Engineer: The target is a peptidase M20 dimerisation domain-containing protein from the Terrabacteria group.

Target sequence: MPIAPDPVALLSRLIAIDSVNPELSPSGAGETAIADFCGDWLSSHGFEVHRLEKRPGRPSLVAIARGAGGGRSLMLNGHLDTVGLAGYDGEPLDPLLREGKMFGRGAFDMKSGVAAMMTAAVRATAQRRLRGDVILACVADEEHSSLGTEEVHRLLVGGGGDLLLQVA

Starting minibinder: GIEVYEDENFVTVDLDIHGLEKGEEVVVYIKDDDEDLTLIIKRDEDGKVSVSIYVDDDLIVKVTFQ

Predicted starting complex, target first:
Amino acid sequence: MPIAPDPVALLSRLIAIDSVNPELSPSGAGETAIADFCGDWLSSHGFEVHRLEKRPGRPSLVAIARGAGGGRSLMLNGHLDTVGLAGYDGEPLDPLLREGKMFGRGAFDMKSGVAAMMTAAVRATAQRRLRGDVILACVADEEHSSLGTEEVHRLLVGGGGDLLLQVA
Amino acid sequence: GIEVYEDENFVTVDLDIHGLEKGEEVVVYIKDDDEDLTLIIKRDEDGKVSVSIYVDDDLIVKVTFQ
């Protein structure tokens, strides 16, 4: 039986993986380890995972759950990197759950959003086959944000429906 | 923050929820002839964040965390 993903458990795993941006902190590890984890996790949940690594050590992922066709596609975008570990009060890579709140470097910016999007996308596509594709772009940092869009365009080869954005 | 972009192929939602203040929400509508998708991202008064996905009027996913 499939187990519905738990966003708190996923967030704990993401916090424990060092993804410090080497452009923000020169000794930073980069995003290879967290991208490997996210890729394996998304693939194990049925997503078609594509890796983008134009700068060595700075991988991004595009993960696709293909829809039935004819509908609009939704892409959820989040960055994997964090700022440096210096100055963090406590153990930055040791996730701590206290009073319903998760603590650790990147819990706020923005591993919680990454966990939310991964969890939401997997649960939604498991519940129902949508018409449009659901795409997760887990990008190395904000400067890599457009790479996910470019890669998805190439992968879909003129596919998808018209896109109309309405914000309430 | 949460940013929404549109191009000819996609609605892209940047799920950078740390900029979402208590009591704020973002609603994204993806309308189609046969199937509407609604994404709601909000932070409640206690600071808990939820991401909800509706197909038409049916809630199919709600993820909540702090």
């Amino acid at each position: 039986m499939p187990i519905a993903p738990d966003p708190v458990a996923l967030l704990s795993r993401l916090i424990a993986i060092d993804s410090v941006n080497p452009e923000l902190s020169p000794s930073g590890a980069g995003e290879t380890a967290i991208a490997d984890f996210c890729g394996d996790w998304l693939s194990s949940h049925g997503f078609e995972v594509h890796r983008l690594e134009k700068r060595p050590g700075r991988p991004s992922l595009v993960a696709i759950a293909r829809g039935a066709g004819g509908g609009r596609s939704l892409m959820l975008n989040g960055h994997l990197d964090t700022v440096g570990l210096a100055g963090y009060d406590g153990e930055p890579l040791d996730p701590l759950l206290r009073e319903g709140k998760m603590f650790g470097r990147g819990a706020f910016d923005m591993k919680s959003g990454v966990a939310a999007m991964m969890t939401a996308a997997v649960r939604a596509t498991a519940q129902r086959r949508l018409r449009g594709d659901v795409i997760l772009a887990c990008v190395a940092d904000e400067e890599h944000s457009s790479l996910g869009t470019e890669e998805v365009h190439r992968l879909l080869v003129g596919g998808g429906g018209d896109l109309l954005l309405q914000v309430a | 923050g949460i940013e929404v972009y549109e191009d000819e192929n996609f609605v892209t939602v940047d799920l950078d929820i740390h900029g979402l203040e208590k009591g704020e929400e973002v609603v994204v509508y993806i309308k189609d002839d046969d199937e509407d998708l609604t994404l709601i991202i909000k932070r409640d008064e206690d600071g808990k964040v939820s991401v909800s996905i509706y197909v038409d009027d049916d809630l199919i996913v709600k993820v909540t965390f702090q």

Analyst: All structures and effects here are computed predictions, not experimental measurements.

Engineer: What does H18R/E35Q do to the binder? H18 rests on target F108 and D109, while E35 lies against target R131 and hydrogen-bonds to its backbone.

Analyst: The modelled interface improves, and both replacements are carried forward. R18 adds salt bridges to target D109 and E142, while Q35 adds a backbone hydrogen bond to R129 and contact with L130. A positive charge plausibly suits that acidic patch, though either replacement could account for the gain.

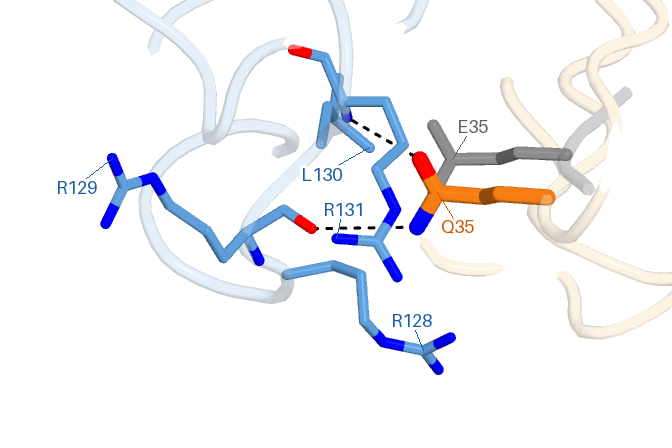
Binder E35Q beside target R129, L130 and R131, with the old side chain gray, the new one orange and target residues blue. These views use one predicted model apiece and draw its polar contacts as dashes; a bond that most other predictions lack is treated as absent in the text.

Engineer: What about E3P/L15M/I17F, all in loops? E3 has no lasting target contact. L15 touches target G113 and M117 and bonds backbone to backbone with N77. I17 only grazes S112 and G113.

Analyst: The modelled interaction gets much stronger, so this becomes the best design so far. M15 also reaches target L76, and F17 settles against S112, G113 and A116. Those small helix residues probably leave room for a ring. P3 stays off the target, but the credit cannot be divided.

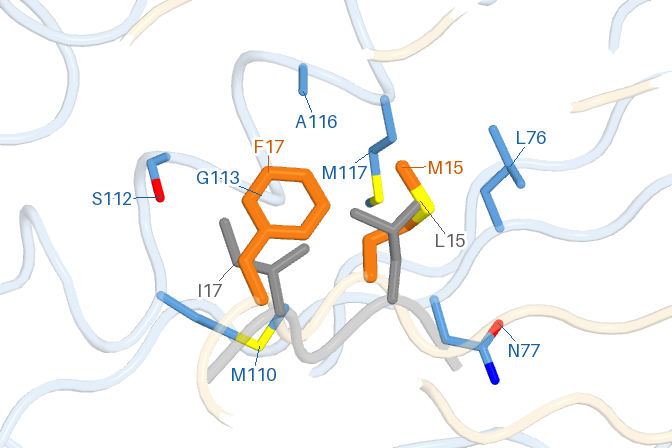
Binder L15M and I17F near target L76, S112, G113, A116 and M117.

Engineer: And D58E/F65I? Binder D58 forms a salt bridge with target R128, and F65 contacts P7, L11, S112 and A116.

Analyst: This is expected to enhance affinity, and both are kept. E58 preserves the bridge, and I65 retains all those partners except A116. A smaller side chain may fit better between the helices, although the contacts do not clearly explain the gain.

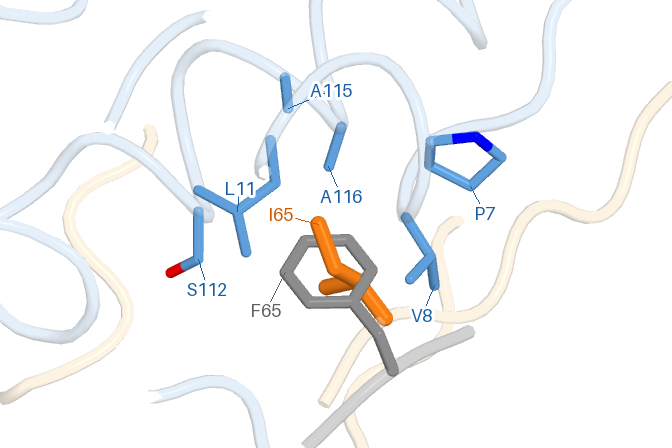
Binder F65I among target P7, L11, S112 and A116.

Engineer: How does T12I/F17W/Q66Y fare? T12 lies on target M75, F17 on G113 and A116, and Q66 brushes G100 and K101.

Analyst: It is predicted to be harmless but no help, and is not kept. I12 adds target H153, W17 hydrogen-bonds to S112, and Y66 gains a backbone bond to M102. Position 17 apparently has room for a larger ring.

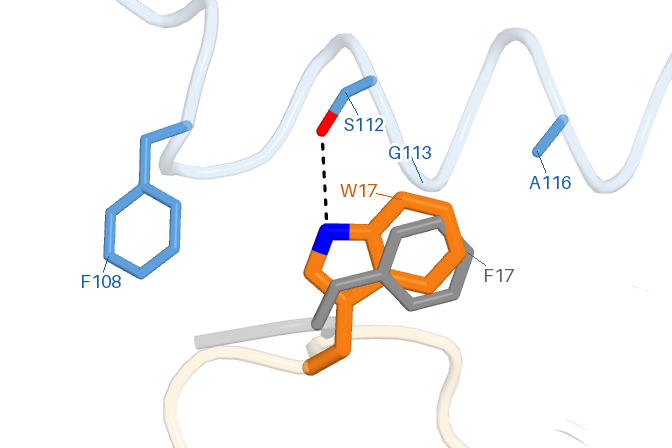
Binder W17 replacing F17 beside target S112, G113 and A116.

Engineer: Consider V13Q/I65Y. Binder V13 pairs its backbone with target M75 and N77 and touches L76, while I65 meets P7, L11 and S112.

Analyst: The modelled interface deteriorates sharply, so both are dropped. Q13 keeps the strand pairing but loses target L76. Y65 gives up P7 and L11, hydrogen-bonding instead to the S112 and G113 backbone. Either exchange of nonpolar packing for a polar group could be responsible.

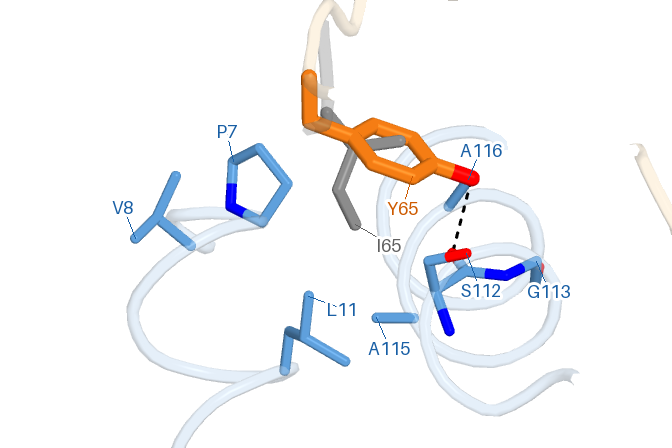
Binder I65Y near target P7, L11, S112 and G113.

Engineer: What happens with F10I/T64S? F10 sits against target S73, I135 and L156, and T64 skims P7 and V8.

Analyst: The modelled interaction is about as strong, and the best design so far stands. I10 shifts to target V152 and H153 while retaining L156, and S64 remains peripheral. The new packing may compensate for the old.

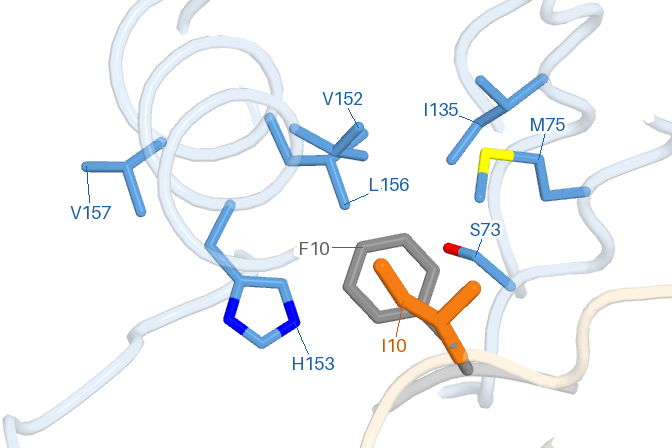
Binder F10I near target S73, I135, V152, H153 and L156.

Engineer: And V11I/V61F? V11 makes backbone hydrogen bonds with target S73 and M75, and V61 nestles against A120, R123 and A124.

Analyst: This variant is far less likely to bind, by the model, and is discarded. I11 keeps its bonds, but F61 trades target A124 for T119, and binder N9 loses its backbone bond to S73. The ring may be too bulky against this helix, though I11 could contribute.

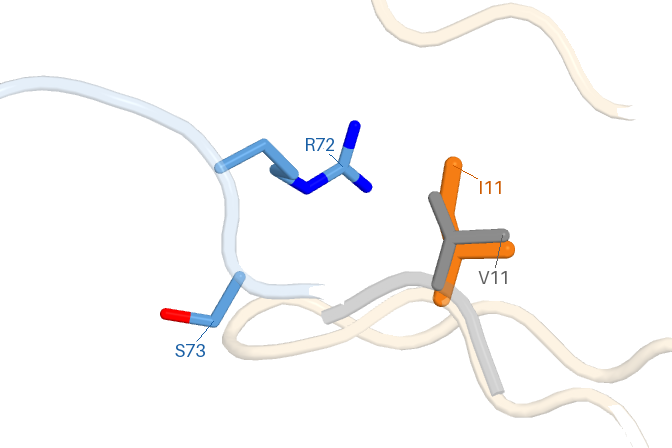
Binder V11I beside target R72 and S73.

Engineer: What about V13I/L37F? The binder's V13 side chain touches target L76, and L37 touches L130.

Analyst: Predicted affinity hardly changes, so neither is adopted. Both keep their partners and also reach target L74. This nonpolar patch seems to accept extra bulk without rewarding it.

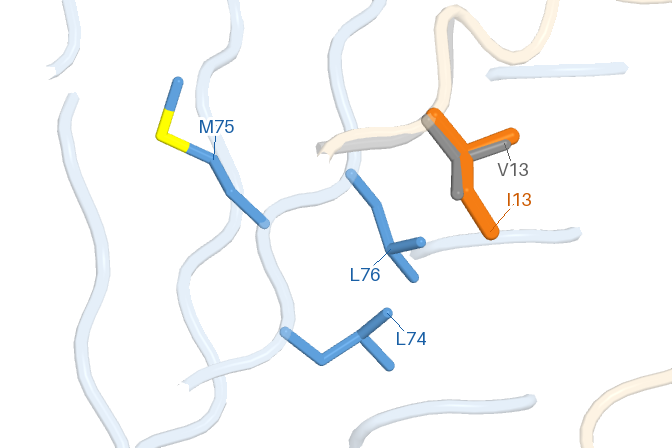
Binder V13I against target L74, M75 and L76.

Engineer: Take L39M/E58I. L39 only just reaches target L74 and L76, and E58 has its salt bridge to R128.

Analyst: The modelled interface holds level, and the pair is left out. M39 packs against both target leucines, while I58 loses steady contact. Either the bridge matters little or the added packing offsets its loss.

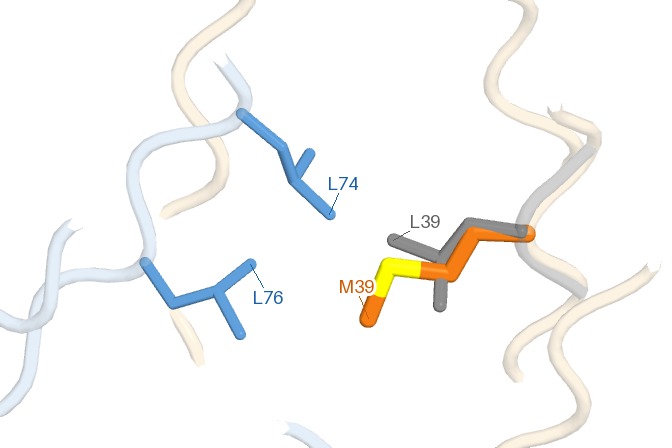
Binder L39M beside target L74 and L76.

Engineer: How about V13L/D34Q? V13 rests on target L76, and D34 forms a salt bridge with R131.

Analyst: The effect is predicted to be neutral, and nothing is carried forward. L13 preserves the packing and strand pairing. Q34 merely touches target R131, but binder D32 takes over the bridge, which may cushion the loss.

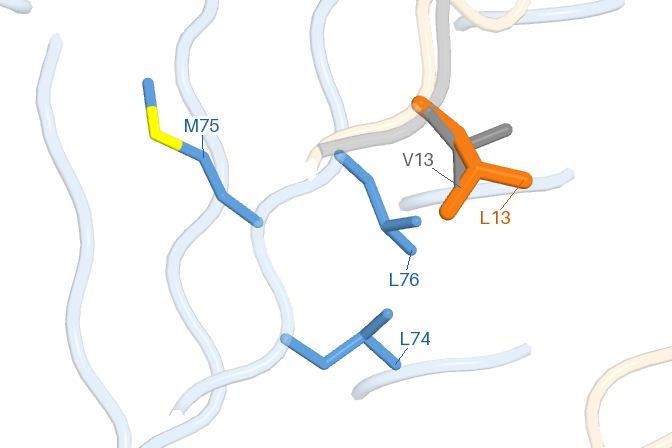
Binder V13L alongside target L74, M75 and L76.

Engineer: And N9K/T12V/Q35E? N9 bonds backbone to backbone with target S73, and T12 touches M75. Q35 contacts L130 and R131 and bonds to the R129 and R131 backbone.

Analyst: By the model, binding is about as likely, so the best design so far stays. K9 adds a hydrogen bond to target H153, V12 keeps M75, and E35 loses the R129 bond. Since reverting position 35 costs nothing here, R18 may have driven the earlier gain, unless the other replacements compensate.

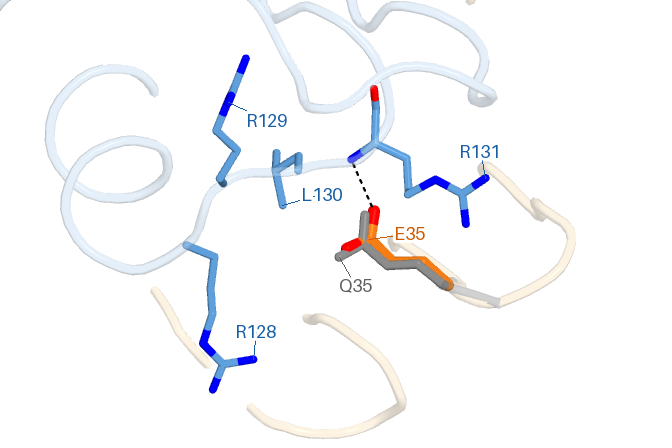
Binder Q35E next to target R129, L130 and R131.

Engineer: What does D32A/L39Y do? D32 touches target G71 and hydrogen-bonds to the R72 backbone, while L39 grazes L74 and L76.

Analyst: It leaves the modelled interaction much the same and is set aside. A32 exchanges its contacts for target R131, and Y39 leans on both leucines. The lost hydrogen bond appears dispensable in this combination.

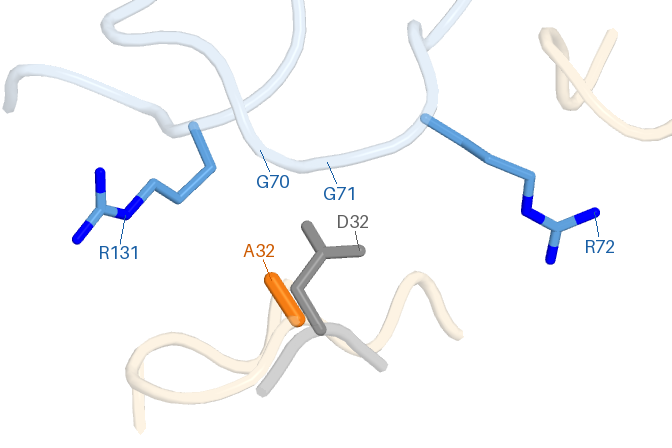
Binder D32A near target G71, R72 and R131.

Engineer: And D32Y/T64L, with D32 again at target G71 and R72, and T64 skimming P7 and V8?

Analyst: No real shift in affinity is expected, and neither is kept. Y32 preserves those contacts and adds target R131 and G132, while L64 remains marginal. Position 32 seems indifferent to size, perhaps because it faces adaptable loops.

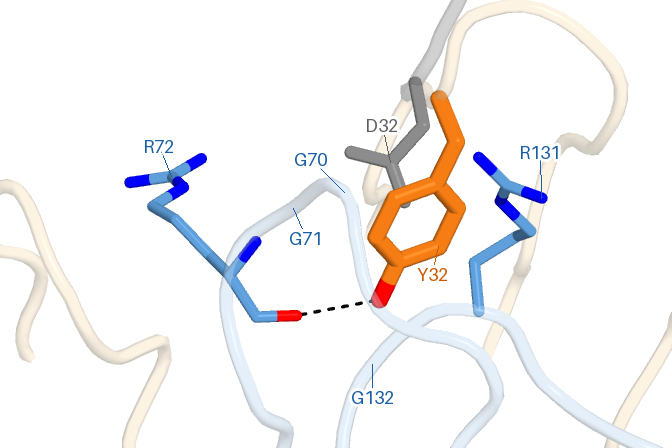
Binder D32Y beside target G71, R72, R131 and G132.

Engineer: What about M15I/R18V? M15 contacts target L76, N77, G113 and M117. R18 lies on F108 and D109 and forms salt bridges with D109 and E142.

Analyst: The pair is predicted to be very harmful and is dropped. I15 keeps the same partners, while V18 loses both bridges. Binder V13 also loses target L76, and I65 loses L11. The missing charge could matter, or two side chains that branch close to the backbone could distort this loop.

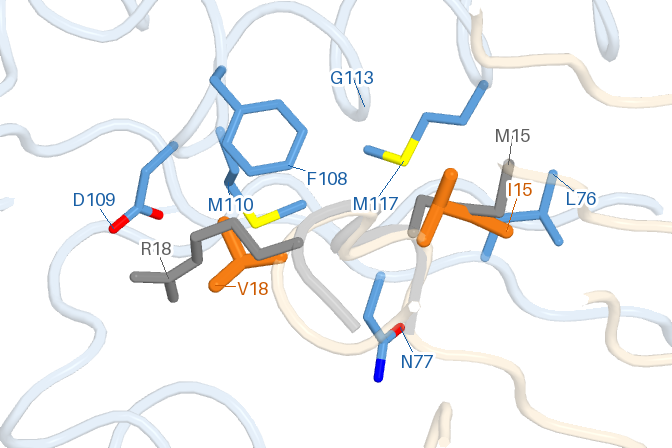
Binder M15I and R18V near target L76, F108, D109 and M117.

Engineer: How does N9D/F10Y/R18S compare? N9 pairs with target S73, F10 touches S73, I135 and L156, and R18 bridges to D109 and E142.

Analyst: The modelled interface neither improves nor deteriorates, so these are not adopted. D9 keeps the pairing, and Y10 adds target T149 and a hydrogen bond to H153. S18 touches only F108. Y10 may compensate, but losing the bridges alone probably does not explain the drop with M15I/R18V.

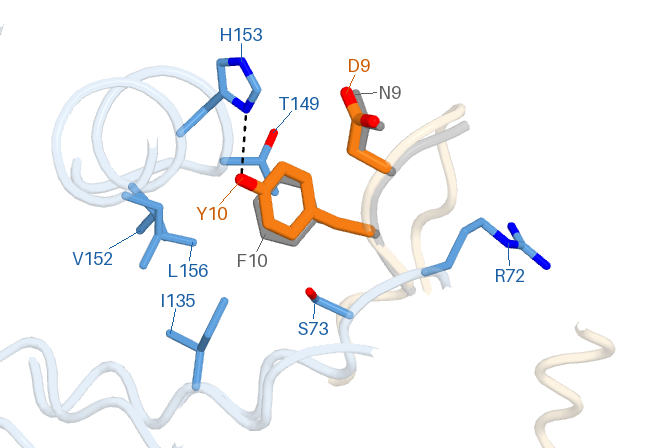
Binder F10Y and N9D near target S73, I135, H153 and L156.

Engineer: And V61Y/Q66S? V61 sits against target A120, R123 and A124, and Q66 brushes G100 and K101.

Analyst: This is expected to reduce affinity and is not kept. S66 gains bonds to the target backbone at G100 and M102, but Y61 loses A124, and binder V63 loses T119 and A120. As with F61, crowding by a ring seems likely, though neither replacement is tested alone.

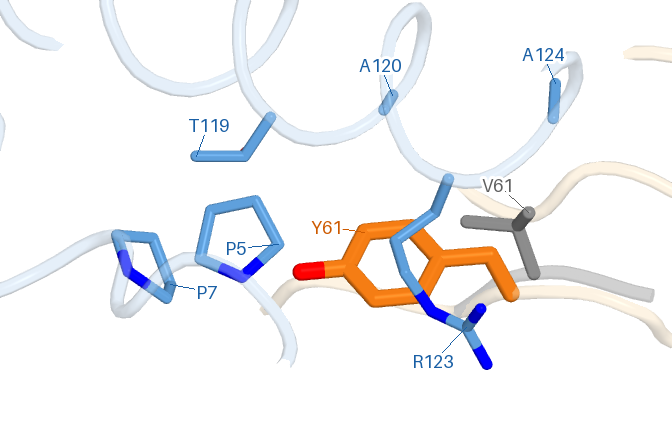
Binder V61Y against target A120, R123 and A124.

Engineer: What about N9T/R18K? N9 has its backbone bond to target S73, and R18 its bridges to D109 and E142.

Analyst: The modelled interaction stays about the same, so the best design so far remains. T9 keeps the bond, which needs no particular side chain. K18 still touches target F108 and bridges to D109, suggesting that E142 is optional.

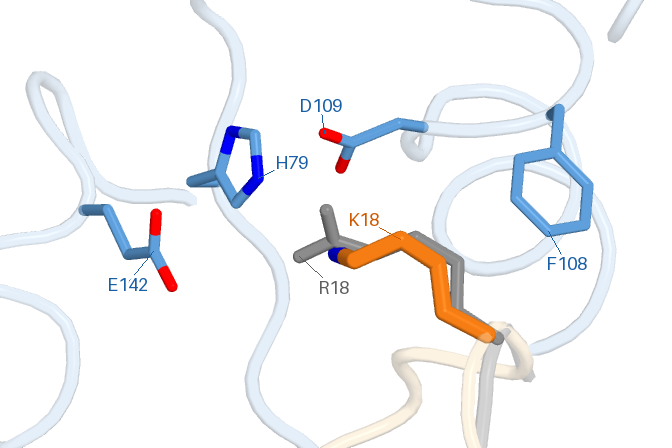
Binder R18K near target F108, D109 and E142.

Engineer: Which design is best overall?

Analyst: The one carrying E3P/L15M/I17F/H18R/E35Q/D58E/F65I, whose modelled interface is confident and far better than the starting one.

Final sequence: GIPVYEDENFVTVDMDFRGLEKGEEVVVYIKDDDQDLTLIIKRDEDGKVSVSIYVDDELIVKVTIQ

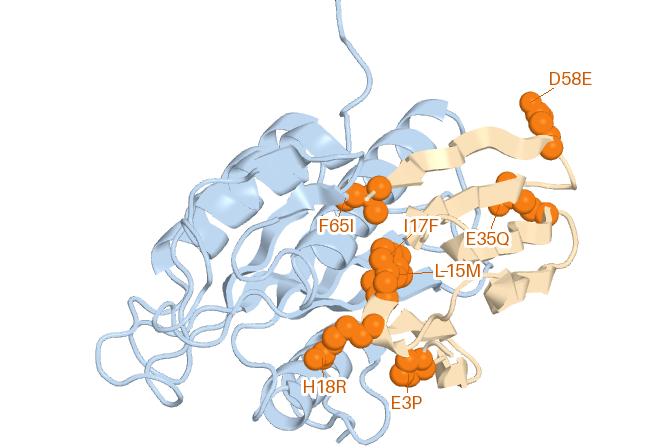
The final complex, with the target pale blue, the binder pale orange and side chains that differ from the start as orange spheres.

Engineer: What does this target want from a binder?

Analyst: The predictions favor backbone pairing of binder positions 9, 11, 13 and 15 with target S73, M75 and N77, supported by nonpolar packing. That means valine, isoleucine or leucine at 13 against target L76, methionine at 15 against M117, and an aromatic ring at 17 over G113 and A116. Along the target's helices, they favor compact valine at binder 61 and isoleucine at 65. Arginine or lysine at binder 18 suits target D109, though the charge appears optional, and positions 32, 39 and 64 are permissive.

Because the replacements come in groups, the cautions are inferences. The predictions argue against rings at binder 61, especially with V11I, against polar replacements at 13 and 65 together, and against combining isoleucine at 15 with valine at 18.